The target is V-type proton ATPase subunit F from Vanderwaltozyma polyspora.

Target sequence: MSVDKRTLIAVIGDEDTTTGLLLAGIGQITKETNEKNFFIYEDGKTTKEQILNNFINYTQERQDIAILLINQHIAEKIRSDIDNYTNAFPAILEIPSKDHPYDPEKDSVLKRVRRLFGE

Starting minibinder: SYAEEINMIANKLRIALGEGEENREKALKEAERYLEEKLKDPSLPEDVRRVFENLLIIVRAMRSQ

All structures and outcomes here are computed rather than measured, with each effect judged by comparing predicted interfaces.

The first step, N11D in the binder's helix 1, is predicted to be harmful. Neither version can be placed reliably on the target, so contacts offer no explanation, and the starting sequence remains the working design.

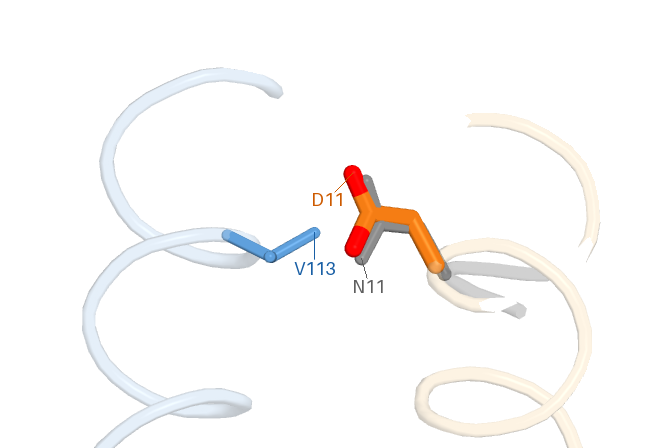
N11D near target V113, with the old side chain in gray, the new one in orange and the target in blue. Each close-up shows one of several predicted models, with close polar atoms joined by dashes; the discussion ignores those that don't recur across predictions.

Next, I15L in helix 1 joins F52Y and I57R in helix 3, a combination predicted to be harmless. The binder's placement stays uncertain, and the mutations are not kept.

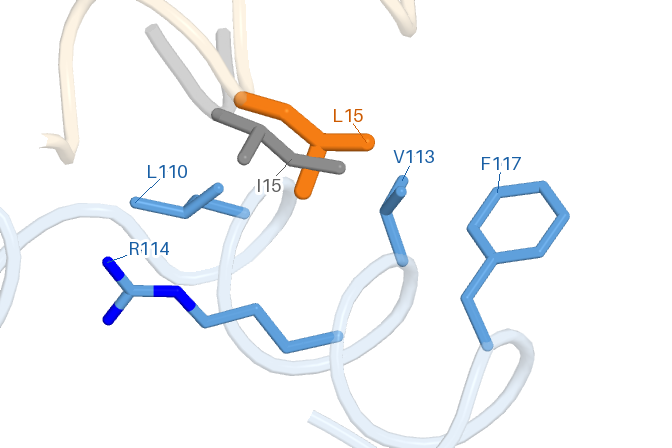
I15L with target L110, V113, R114 and F117.

Combining N7R, I15K and V51I leaves predicted binding about the same. Two positive charges on helix 1 and a larger aliphatic group on helix 3 bring no definite binding mode, so the working design stands.

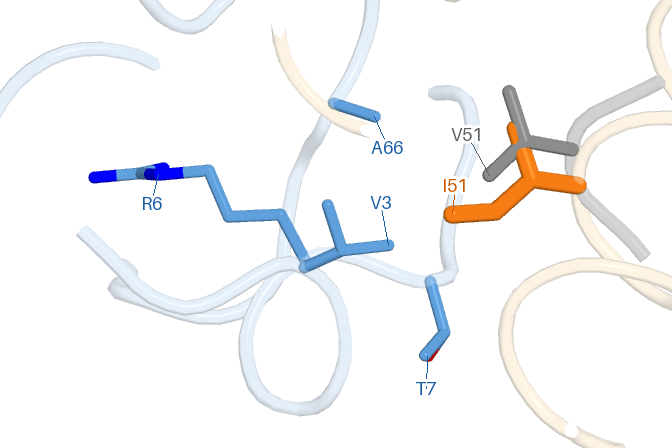
V51I with target V3, R6, T7 and A66.

I15V with L17F is predicted to be harmless. These helix 1 swaps change hydrophobic shape without settling where the binder sits, and they are left behind.

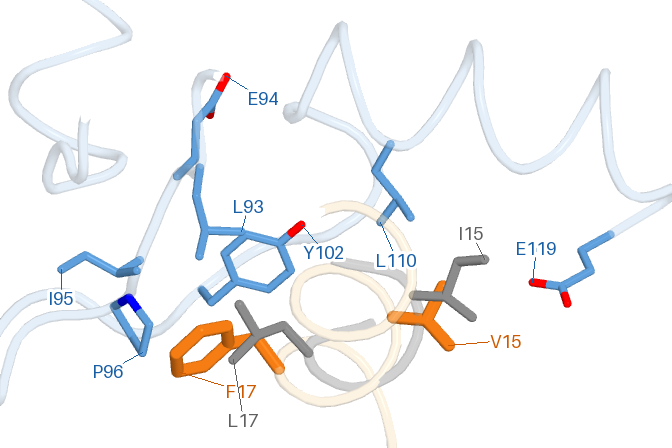
L17F and I15V with target residues including L93, I95, P96, Y102 and L110.

N7I gives a poorer predicted binder and is dropped. It removes an amide capable of hydrogen bonding, but without a dependable complex on either side of the comparison, no particular lost bond can be blamed.

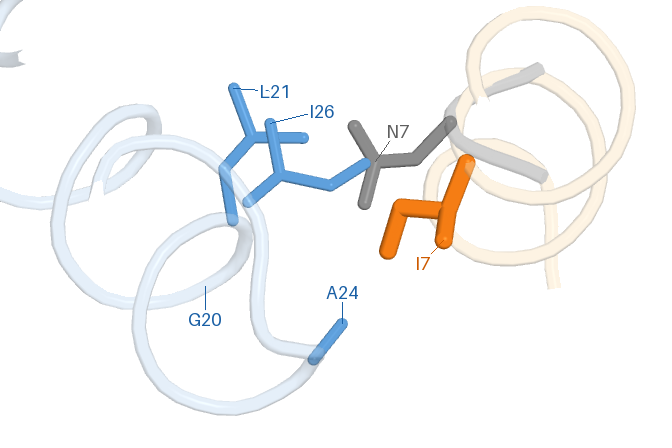
N7I, with the old binder laid onto the new pose, beside target G20, L21, A24 and I26.

Together, N11I, G18L and M62S are predicted to be harmful. The docking is still unresolved and the three effects cannot be separated, so all are discarded.

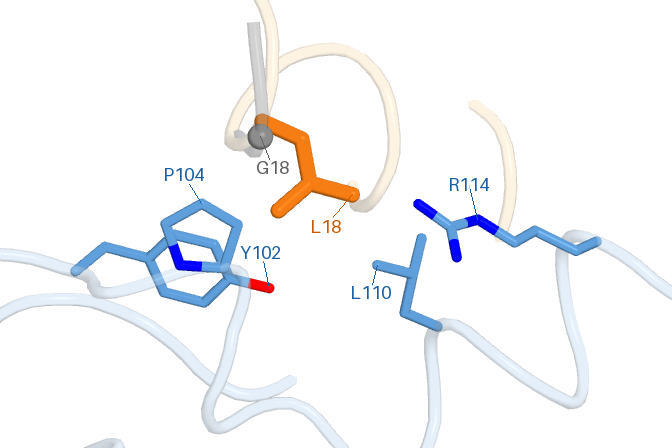
G18L with target Y102, P104, L110 and R114.

N11D returns alongside D47E in helix 3, and the pair is predicted to be neutral. Since N11D alone fares worse, the glutamate may offset its cost, although there are no trustworthy contacts to show how. Neither is retained.

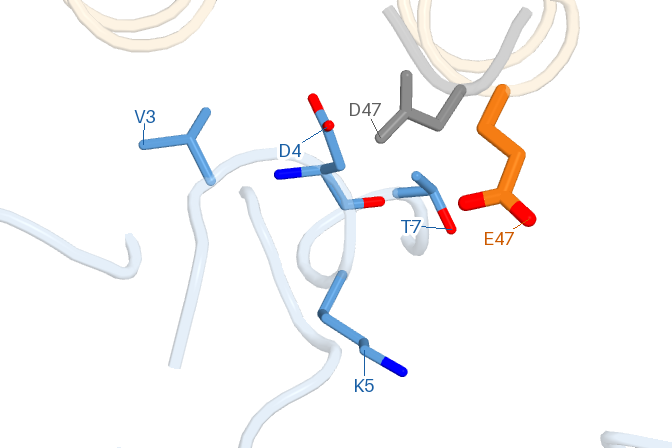
D47E with target V3, D4, K5 and T7.

With N54K in helix 3, predicted binding is essentially unchanged. The binder still has no clear seat on the target, and the starting sequence carries on.

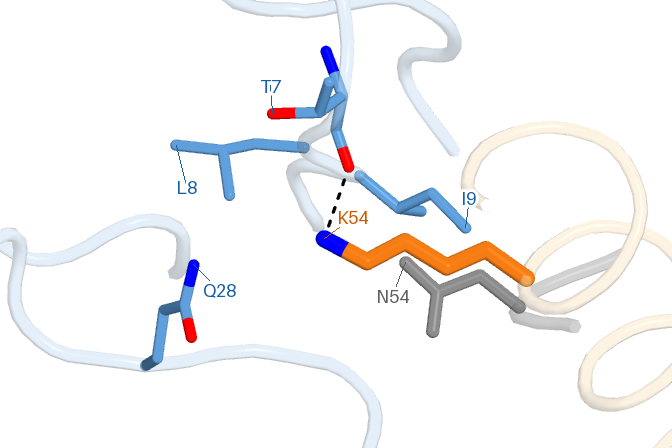
N54K with target T7, L8, I9 and Q28.

The next step combines N23D, D47E and A61F, and the result is a far better predicted binder. A defined complex now appears. On helix 3, E47 rests against target D4 and T7, while F61 lies over G20 and L21 in a target helix. Glycine leaves a helix surface open, which plausibly suits a flat aromatic ring. D23, in binder helix 2, makes no consistent contact with the target. This step alone cannot divide the credit, and all three mutations enter the working design.

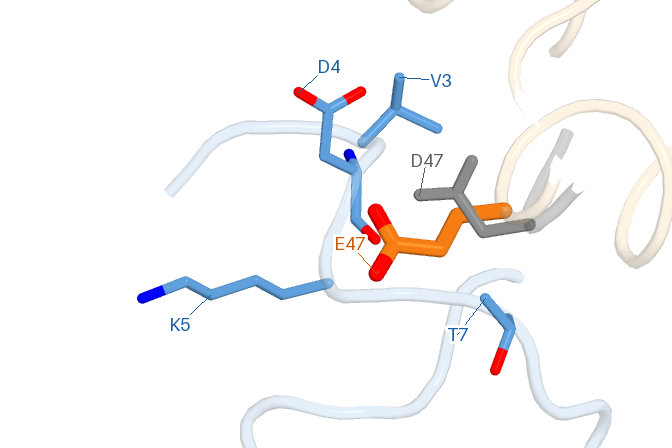
D47E beside target V3, D4, K5 and T7.

On that background, R14Q in helix 1 is predicted to be very harmful. The arginine hydrogen-bonds to the backbone of target I92 and lies against L93, V109 and L110. Glutamine keeps L93 and bonds to the E94 backbone instead, but loses the two helical residues. Elsewhere, binder N54 loses its bond to the target T7 backbone, and new contacts with target V3, T17 and I95 do not compensate. Arginine's length probably lets it span the target's strand and helix, and it stays.

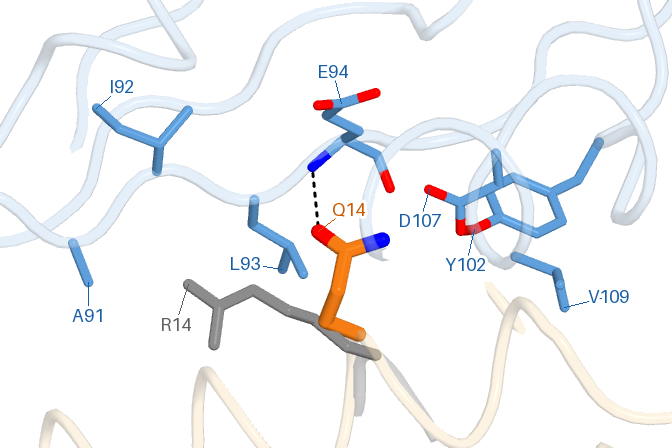
R14Q with target residues including I92, L93, E94, D107 and V109.

The reversion F61A makes a much poorer predicted binder. With the ring gone from target G20 and L21, the whole placement becomes uncertain again, even though binder D23 and E47 remain. This isolates F61 as necessary for the earlier gain, presumably because a methyl group covers too little of that surface. The working design keeps its phenylalanine.

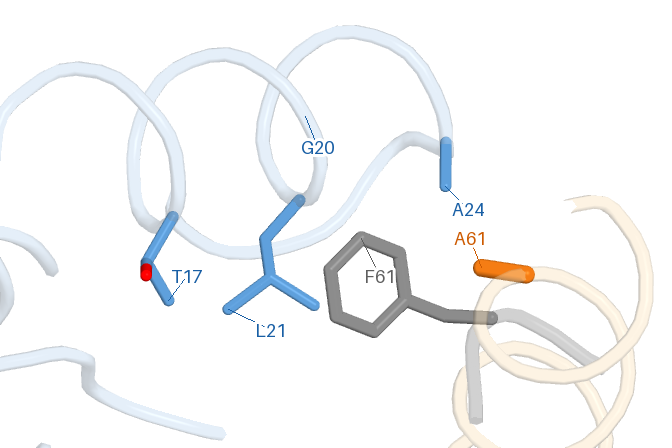
F61A with target T17, G20, L21 and A24.

N54Y is predicted to be harmful. The asparagine touches target I9 and hydrogen-bonds to the backbone of T7, whereas tyrosine contacts T7, I9 and I26 without that bond. Binder E47 gains a salt bridge to target K5, but binder M62 loses target L93. A small amide that satisfies the backbone seems more useful here than extra bulk, and N54 is retained.

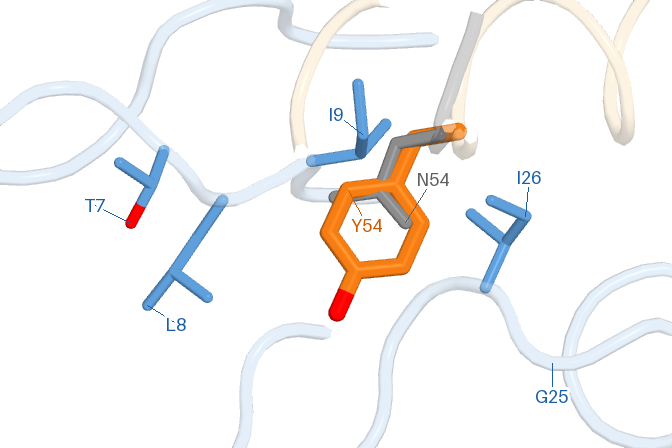
N54Y with target T7, L8, I9, G25 and I26.

Pairing E47Y with L55M, both in helix 3, yields a better predicted binder. Y47 keeps the contact with target D4 but not T7, and M55 meets target I67 just as leucine does. The contacts therefore do not explain the gain. Removing a negative charge beside D4 might help, or flexible methionine might fit I67 more comfortably, but neither mutation is tested alone. Both go forward.

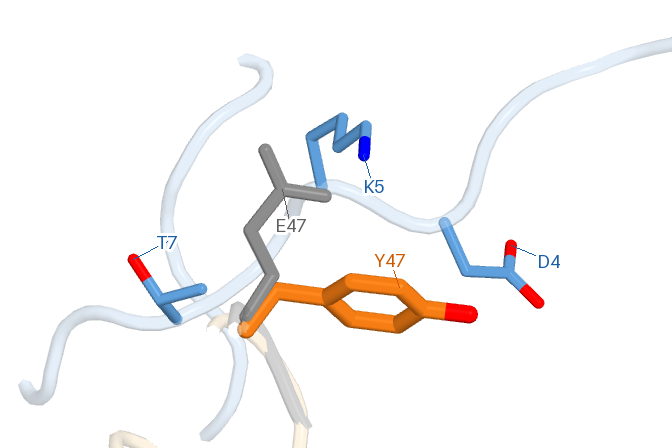
E47Y with target D4, K5 and T7.

In helix 1, A3M and L17W together are predicted to be strongly harmful. M3 keeps alanine's contact with target F89 and adds R6. W17 retains leucine's contacts with target P96 and Y102 but loses I95. Other binder residues are affected too: I6 leaves target F89, N7 loses its bond to the target A88 backbone, and R50 leaves target T7, although N7 picks up F89 and F61 picks up T17. The added bulk may disturb how the helix sits, with either mutation or both responsible. The pair is rejected.

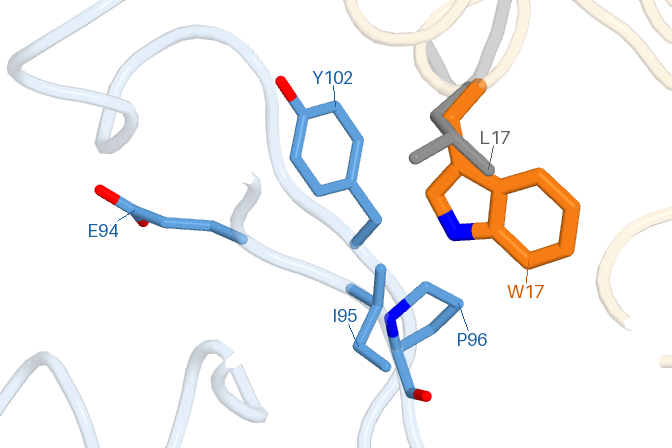
L17W with target E94, I95, P96 and Y102.

A3V on its own is predicted to be helpful. Where alanine touches only target F89, valine also reaches the target's V3 and A88. A compact, branched side chain appears to fill this spot more fully, and the mutation is kept.

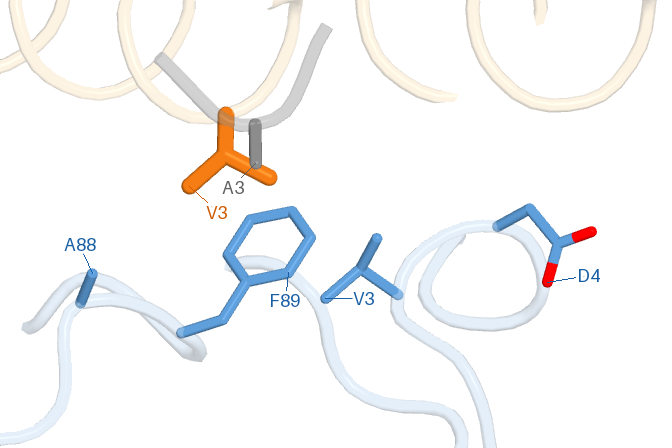
Binder A3V with target V3, D4, A88 and F89.

The best design overall carries A3V, N23D, D47Y, L55M and A61F relative to the start. It is a far better predicted binder, with a confidently modelled interface.

Final sequence: SYVEEINMIANKLRIALGEGEEDREKALKEAERYLEEKLKDPSLPEYVRRVFENMLIIVRFMRSQ

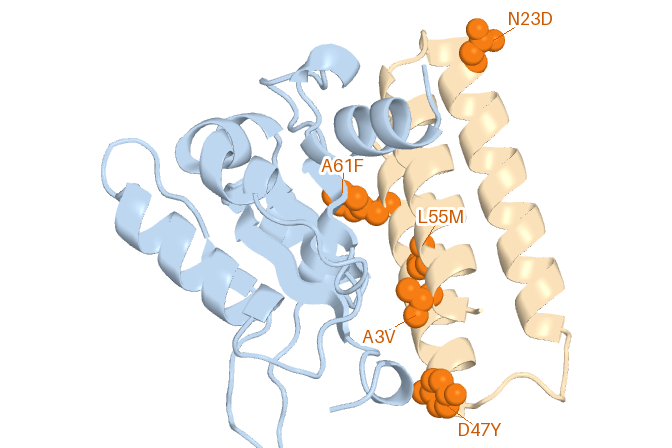
The whole final complex, with the target pale blue, the binder pale orange and side chains that differ from the start as orange spheres.

For this target, the predictions favor a largely hydrophobic face built from binder helices 1 and 3, supported by hydrogen bonds to the target backbone. Single mutations give the clearest preferences: an aromatic F61 over target G20 and L21, a long R14 bonding to target I92, a small polar N54 bonding to target T7, and a compact valine at position 3 beside target A88 and F89. In the final complex, R14 also forms a salt bridge with target D107.

Around these, binder I6, V51, M55, I57, I58 and M62 cover nonpolar target residues including I9, I26, I67, L69 and L93. Binder L17 meets target I95, P96 and Y102, and binder N7 bonds to the target A88 backbone. Y47 and M55 are favored as a pair. The predictions argue against shortening the side chains at 14 or 61, trading the backbone bond at 54 for an aromatic ring, or placing bulky residues at 3 and 17 together.